# Tuning an antibody against an OB-fold protein

The starting design is an antibody Fv whose heavy and light loops sit against the strands and loops of its target, an OB-fold nucleic acid binding domain-containing protein from Paraburkholderia. All structures and binding effects here are computed, not measured.

Target: MIVLSSDEVVLRLEHIAREEGRHTFISGRLRVDAEYVGDMGQVYFRVNGVGALRNAVIRAIDEARLNQTMMV

Starting design: VH: QVQLQQPGTDLVKPGASVKLSCKASGYTFTDSFMHWVKQRPGQGLEWIGNIDPRDGFVNQNEKFKNKATLTVDKSSSTAYMHLSSLTSEDSAVYYCAIRLGLALYWGQGTTLTVSS VL: DIVMTQSQKFMSTSVGDRVSVTCKASQNVGDIVAWYQQKPGQSPKALIYSASSRLSGVPDRFTGSGSGTDFTLTISDVQSEDLTEYFCEQDYSAPVTFGGGTKLEIK

Here is the predicted structure of the unmutated complex.
């Protein structure tokens, strides 16, 4: 079974949000929303509705994976 | 144009409960968590929590977990906050707010007065 | 909880002056800081997001700066309508927290 690293999950979130405007990753109690902000030309992340930098998102996904069945 | 409509005032007695409403318009209701913030004079702003309008998932400041219950009604694009066991310390202005882009857009606030 | 500290509760200034409101986070919050203006009897109005980005319709005399733990809102050429209260906010980690506010007053 091939499992994406948490960094790879974030790259996919970013890519999909850039193409579709937004995308969400859910793992247990973790909700990561990625949103493309056209005024800034960038994708921004929220962890459970609160802003987060990329490295914090990666850490949040890592922590969620340690506590539950791994998902992609 | 984004709008978060809140009733202006509510007056209640100690020990009672109240349900505050926040009707959203001008954006897709399910695109942003709804945040609730308390403001007392001289006490500043306190984040109560937020709710994911997609399925009602709540993140709540532990300070408020036995005080406030957050819900949404997707069909009416309305968020609710239920406050229980009211005391004078619950007298405050309560805002709903959403984050579009990277800053909060605030409702007008409901001034709650808990008076014996 | 991340504490956002605005050490000056009141600041005296005059119309036409340059004033800086400071905000210090108790830990690194990157640049996920916003600034709000609140006039008496009104809800907060967003001025700055991402520490330095001005919202549409906000006059260019408002500038934000800083990252990590130290943040500043600078108002150049202060106008009479600017003599009100300003709050910082971190949106880096739950619970979301706000500075205690700084009220600008006429000197």
């Amino acid at each position: 079974m091939i499992v994406l690293s948490s960094d790879e999950v974030v790259l996919r979130l970013e890519h999909i949000a850039r193409e579709e405007g937004r995308h969400t990753f859910i793992s247990g109690r973790l909700r990561v929303d990625a949103e493309y902000v056209g005024d800034m030309g960038q994708v921004y992340f929220r962890v459970n509705g609160v802003g987060a930098l990329r490295n914090a998102v990666i850490r949040a996904i890592d922590e969620a994976r340690l506590n539950q069945t791994m998902m992609v | 144009q984004v709008q978060l409509q809140q009733p202006g005032t509510d007056l209640v007695k100690p020990g009672a409960s109240v349900k505050l409403s926040c009707k959203a318009s001008g954006y897709t209701f399910t695109d942003s968590f709804m945040h609730w913030v308390k403001q007392r004079p001289g006490q500043g702003l306190e984040w109560i929590g937020n709710i994911d309008p997609r399925d009602g998932f709540v993140n709540q400041n532990e300070k408020f977990k036995n005080k406030a219950t957050l819900t949404v009604d997707k069909s009416s694009s309305t968020a609710y906050m239920h406050l229980s066991s009211l005391t004078s310390e619950d007298s405050a202005v309560y805002y709903c707010a959403i984050r579009l882009g990277l800053a909060l857009y605030w409702g007008q606030g409901t001034t709650l007065t808990v008076s014996s | 909880d991340i504490v956002m500290t605005q050490s000056q509760k009141f600041m005296s200034t005059s119309v036409g002056d340059r004033v800086s409101v400071t905000c210090k986070a108790s830990q690194n919050v990157g640049d996920i800081v916003a600034w709000y203006q609140q006039k008496p009897g009104q809800s907060p109005k967003a001025l700055i997001y991402s520490a330095s980005s001005r919202l549409s319709g906000v006059p260019d005399r408002f500038t934000g700066s800083g990252s990590g733990t130290d943040f500043t809102l600078t108002i150049s050429d202060v106008q009479s309508e600017d003599l009100t209260e300003y709050f910082c906010e971190q949106d880096y980690s739950a619970p979301v927290t706000f500075g205690g506010g700084t009220k600008l007053e006429i000197k």

Numbering runs sequentially along each chain. The heavy chain meets target Arg31, Arg46 and Asn48, while the light chain covers target Met40, Val50 and Leu53. Each trial builds on the best design so far and is compared with it.

## Trial 1: heavy Phe33

Q: Heavy Phe33, in CDR-H1, rests against target Asn48 and Gly49. What happens to binding on swapping phenylalanine 33 to histidine?

A: It likely drops sharply, and the model finds no reliable placement. A smaller, more polar ring may cover this patch poorly.

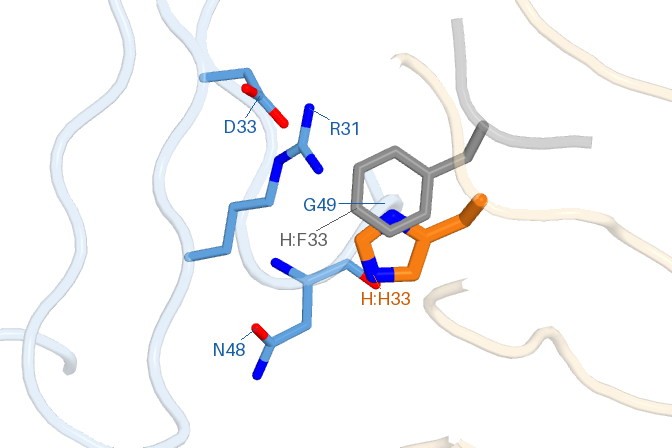
Heavy phenylalanine 33 to histidine near target Arg31, Asn48 and Gly49, with the old side chain gray, the new one orange and the target's residues blue. Only one of the repeated predictions is pictured each time, with dashes for its possible hydrogen bonds; the text follows the consensus of the predictions, so the two can differ.

## Trial 2: heavy Arg54

Q: Heavy Arg54, in CDR-H2, hydrogen-bonds to target Thr24 and forms a salt bridge with target Asp33. Where does arginine 54 to phenylalanine stand?

A: Far behind in predicted binding, with its position uncertain. Phenylalanine can make neither bond and may not suit these polar surroundings.

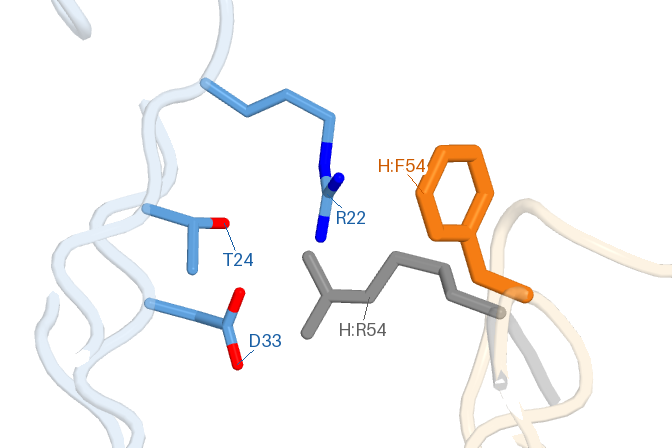
Heavy arginine 54 to phenylalanine, overlaid on the earlier pose, with target Arg22, Thr24 and Asp33.

## Trial 3: light Tyr92

Q: Light Tyr92, in CDR-L3, leans on target Leu53. Is the binder improved by tyrosine 92 to glycine?

A: It appears so in the model, and the swap is kept. Gly92 only grazes target Gly51, Ala52 and Leu53, and light Asp91 loses its packing against target Val50. However, heavy Leu102 reaches target Val37, light Asp31 hydrogen-bonds to target Tyr44, and light Ser50 meets target Met40. Removing the ring may let the binder settle more snugly.

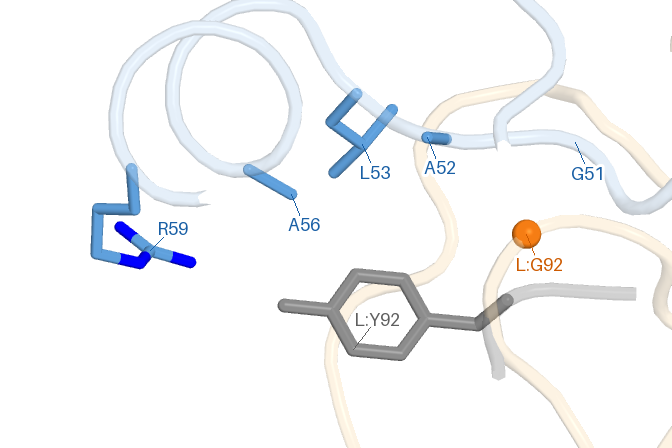
Light tyrosine 92 to glycine beside target Gly51, Ala52 and Leu53.

## Trial 4: heavy Asn59

Q: Heavy Asn59, in CDR-H2, lies against target Asn48 and hydrogen-bonds to its backbone. Which binds more strongly, asparagine 59 to histidine or the best design so far?

A: Neither; the predictions look about equivalent, so Asn59 stays. Histidine makes the same contacts, suggesting that either polar side chain can serve.

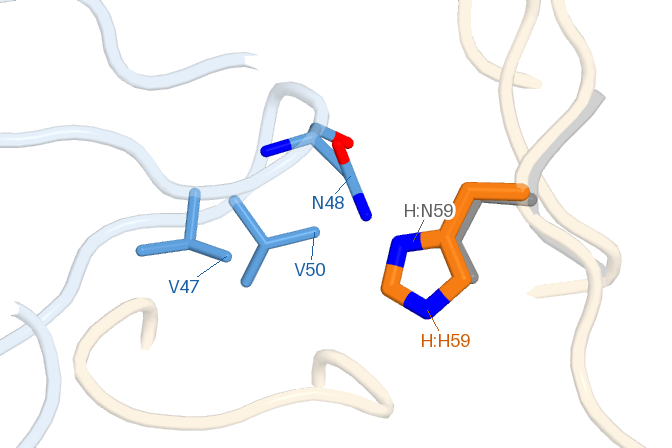
Heavy asparagine 59 to histidine beside target Val47, Asn48 and Val50.

## Trial 5: heavy Phe57

Q: Heavy Phe57, in CDR-H2, touches target Arg29, Arg31 and Asn48. What does phenylalanine 57 to glycine do to binding?

A: It likely falls steeply, and no dependable pose emerges. Glycine removes the whole side chain and may loosen the loop.

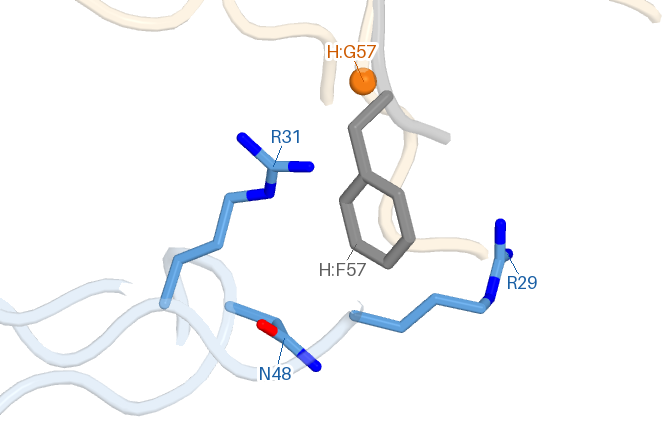
Heavy phenylalanine 57 to glycine, overlaid on the earlier pose, with target Arg29, Arg31 and Asn48.

## Trial 6: heavy Gly101

Q: The backbone of heavy Gly101, in CDR-H3, hydrogen-bonds to target Arg46. Where does glycine 101 to aspartate stand?

A: Ahead in predicted binding, so it is carried forward. Asp101 has no lasting contact with the target, but light Ser50 now touches and hydrogen-bonds to target Tyr44. The benefit may be indirect, perhaps through a reshaped loop.

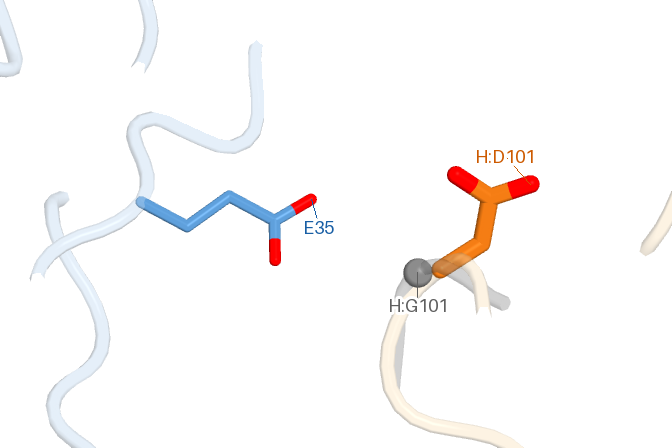
Heavy glycine 101 to aspartate near target Glu35.

## Trial 7: heavy Phe33

Q: Heavy Phe33 now contacts target Arg31 as well as Asn48 and Gly49. Does phenylalanine 33 to methionine improve the binder?

A: It appears not; predicted binding worsens greatly, with no clear placement. Methionine is nonpolar but flexible, and may be a poor substitute for a flat ring.

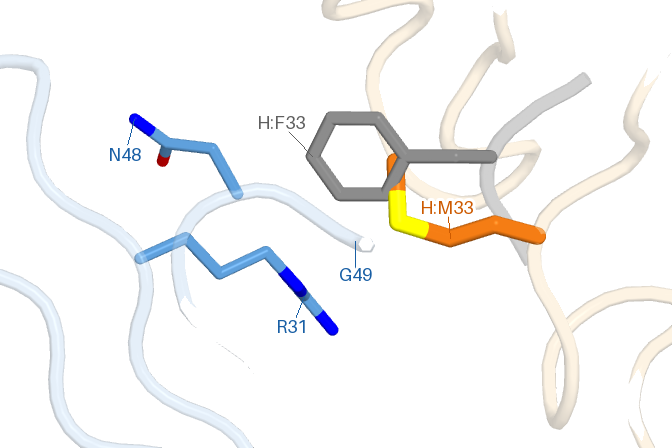
Heavy phenylalanine 33 to methionine near target Arg31, Asn48 and Gly49.

## Trial 8: heavy Leu102, light Tyr49 and light Ser93

Q: This trial combines heavy leucine 102 to aspartate, light tyrosine 49 to alanine and light serine 93 to glutamate. Leu102 (CDR-H3) covers target Val37 and Tyr44, Tyr49 (framework) hydrogen-bonds to target Asp39, and Ser93 (CDR-L3) brushes target Val50 and Gly51. Which binds more strongly, this variant or the best design so far?

A: The best design so far, by a wide predicted margin, and the variant's pose is unresolved. Lost nonpolar packing, a lost hydrogen bond or added charge could each contribute, but their effects cannot be separated.

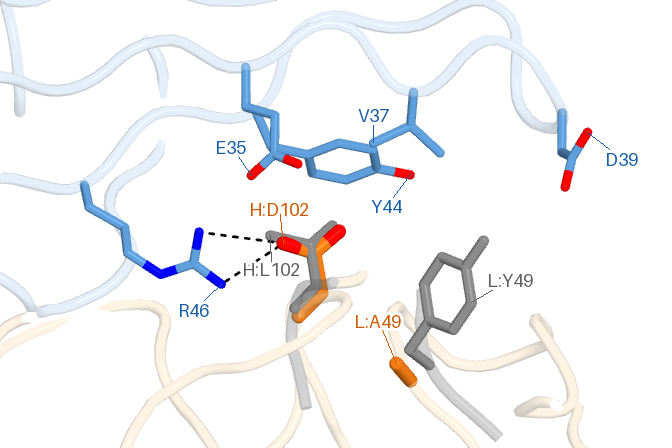
Heavy leucine 102 to aspartate and light tyrosine 49 to alanine, with target Val37, Asp39 and Tyr44.

## Trial 9: heavy Phe57

Q: Heavy Phe57 now lies against target Arg29 and Asn48. What happens to binding with phenylalanine 57 to arginine?

A: It likely goes far down, and the binder cannot be placed with confidence. The new positive charge may be repelled by target Arg29 and Arg31. Together with the glycine result, this hints that a nonpolar side chain suits the position.

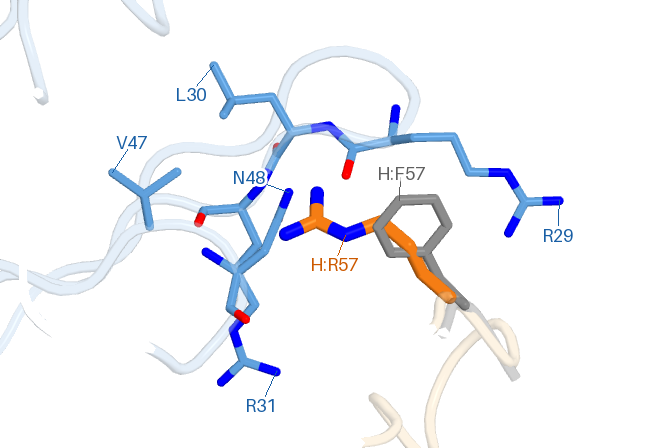
Heavy phenylalanine 57 to arginine, overlaid on the earlier pose, with target Arg29, Arg31 and Asn48.

## Trial 10: light Ser53

Q: Light Ser53, in CDR-L2, skims target Asp39 and Met40. Where does serine 53 to isoleucine stand?

A: Behind in predicted binding. Ile53 presses against both residues, but light Asp31 loses a hydrogen bond to target Gln42, and light Ser50 its packing against target Tyr44. The extra bulk may nudge more useful contacts apart.

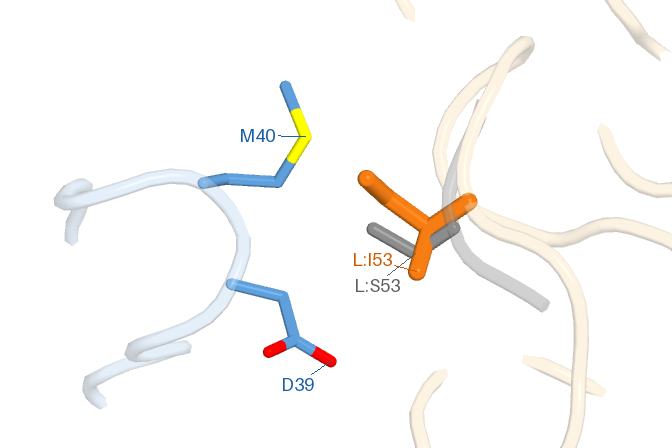
Light serine 53 to isoleucine beside target Asp39 and Met40.

## Trial 11: light Asn28

Q: Light Asn28, in CDR-L1, only just reaches target Leu53. Is asparagine 28 to isoleucine an improvement?

A: It appears not; modelled binding worsens. Isoleucine makes the same faint contact, so the contacts do not explain the loss.

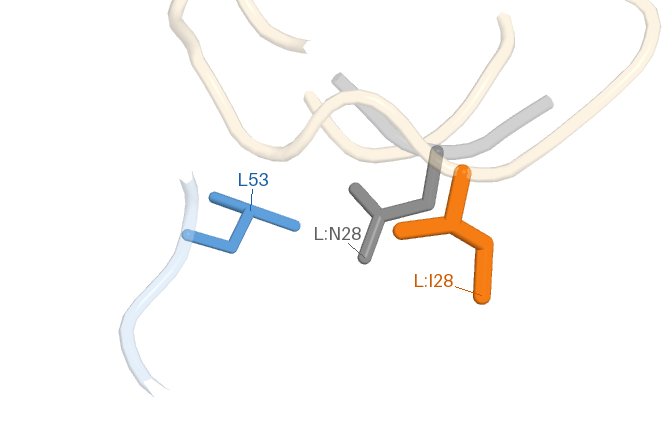
Light asparagine 28 to isoleucine near target Leu53.

## Trial 12: light Val29

Q: Light Val29, also in CDR-L1, grazes target Leu53. Which binds more strongly, valine 29 to phenylalanine or the best design so far?

A: The best design so far is predicted to be much stronger, and the variant has no trustworthy pose. This position often points inward to support the loop, so a large ring may distort it.

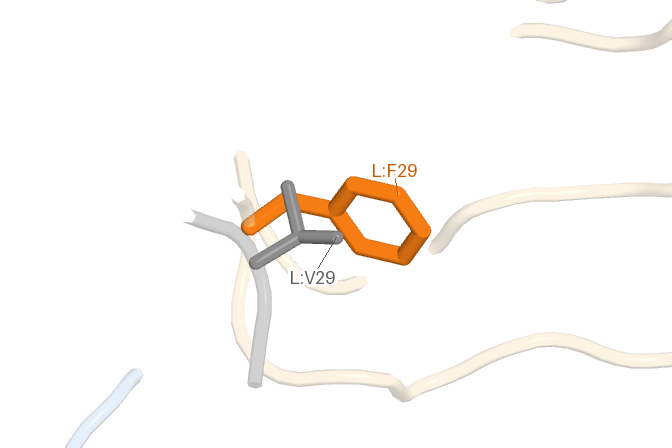
Light valine 29 to phenylalanine, with no target residue close enough to be drawn.

## Trial 13: heavy Phe57, heavy Leu100 and light Gly92

Q: This trial combines heavy phenylalanine 57 to isoleucine, heavy leucine 100 to asparagine and light glycine 92 to serine. Phe57 rests on target Arg29 and Asn48, Leu100 (CDR-H3) has no stable target contact, and Gly92 skims target Gly51, Ala52 and Leu53. What happens to binding?

A: It likely goes up, and all three swaps are kept. Ile57 only brushes target Arg29, Asn100 still holds no stable contact, and Ser92 skims the same residues as glycine. The contacts do not explain the gain, and no single swap can take the credit. Still, heavy position 57 seems not to require a ring in this setting.

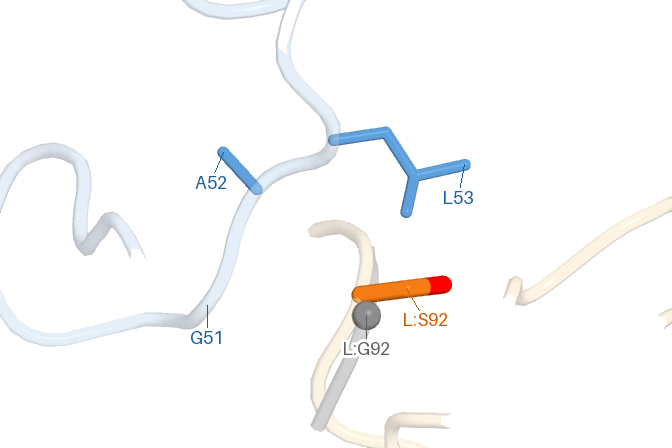
Light glycine 92 to serine beside target Gly51, Ala52 and Leu53.

## Trial 14: heavy Arg54, light Ser53 and light Val96

Q: This trial combines heavy arginine 54 to tyrosine, light serine 53 to histidine and light valine 96 to tyrosine. Arg54 now sits near the like-charged target Arg31, Ser53 brushes target Asp39 and Met40, and Val96 (CDR-L3) nestles against target Val50. Where does the variant stand?

A: Far behind in predicted binding, with no settled pose. The new rings may crowd the interface, though none can be blamed alone. Arg54 had already lost its earlier bonds, so their loss cannot explain this result.

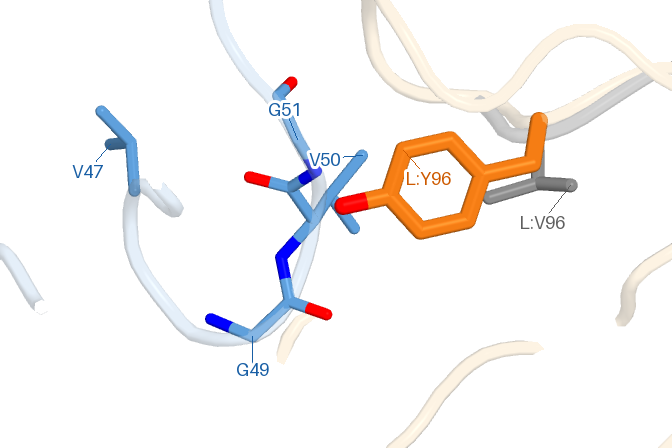
Light valine 96 to tyrosine, overlaid on the earlier pose, with target Gly49, Val50 and Gly51.

## Trial 15: heavy Phe33

Q: Heavy Phe33 still covers target Arg31, Asn48 and Gly49. Does phenylalanine 33 to leucine improve the binder?

A: It appears not; predicted binding is far weaker and the placement uncertain. With histidine, methionine and leucine all falling short, this patch probably favors a broad, flat, nonpolar ring.

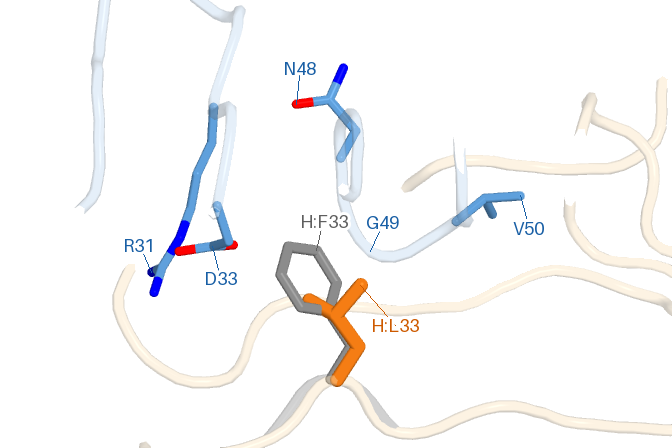
Heavy phenylalanine 33 to leucine, overlaid on the earlier pose, with target Arg31, Asn48 and Gly49.

## The final design

The best design overall comes from trial 13 and carries heavy Ile57, Asn100 and Asp101 with light Ser92. It is predicted to bind far better than the start, with a confidently modelled interface.

Final design: VH: QVQLQQPGTDLVKPGASVKLSCKASGYTFTDSFMHWVKQRPGQGLEWIGNIDPRDGIVNQNEKFKNKATLTVDKSSSTAYMHLSSLTSEDSAVYYCAIRNDLALYWGQGTTLTVSS VL: DIVMTQSQKFMSTSVGDRVSVTCKASQNVGDIVAWYQQKPGQSPKALIYSASSRLSGVPDRFTGSGSGTDFTLTISDVQSEDLTEYFCEQDSSAPVTFGGGTKLEIK

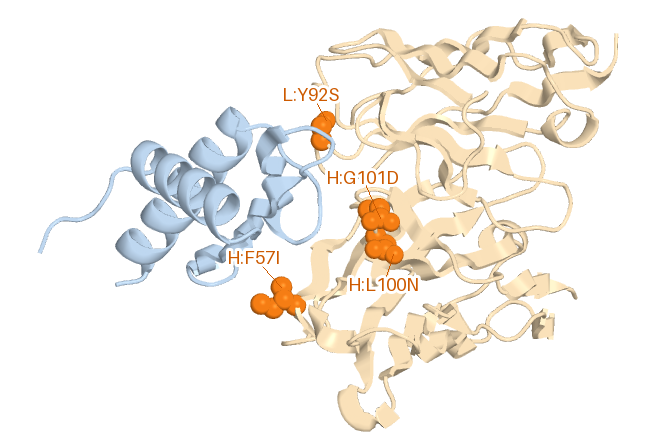
The whole final complex, with the target pale blue, the binder pale orange and the side chains that differ from the start as orange spheres.

## What this target wants

Around target Arg31, Asn48 and Gly49, the predictions favor phenylalanine at heavy 33. Heavy Asp52 supplies a salt bridge to target Arg31, while heavy Asn50 and Asn59 hydrogen-bond to the target Asn48 backbone, with histidine also tolerated at 59.

Nonpolar side chains surround target Val50: heavy Trp47, light Ala94 and light Val96. Light Asp91 and Ser93 hydrogen-bond to the target Gly51 backbone. Target Tyr44 takes packing from heavy Leu102 and light Ile32 and hydrogen bonds from light Asp31 and Ser50, and light Tyr49 bonds to target Asp39. Most of these positions were never varied alone, so their importance is inferred from the model.

The predictions also favor a small residue at light 92, aspartate over glycine at heavy 101, and a nonpolar side chain at heavy 57. They disfavor glycine or arginine at heavy 57, phenylalanine at heavy 54, and the larger nonpolar side chains tried at light 28, 29 and 53, along the edge of the interface.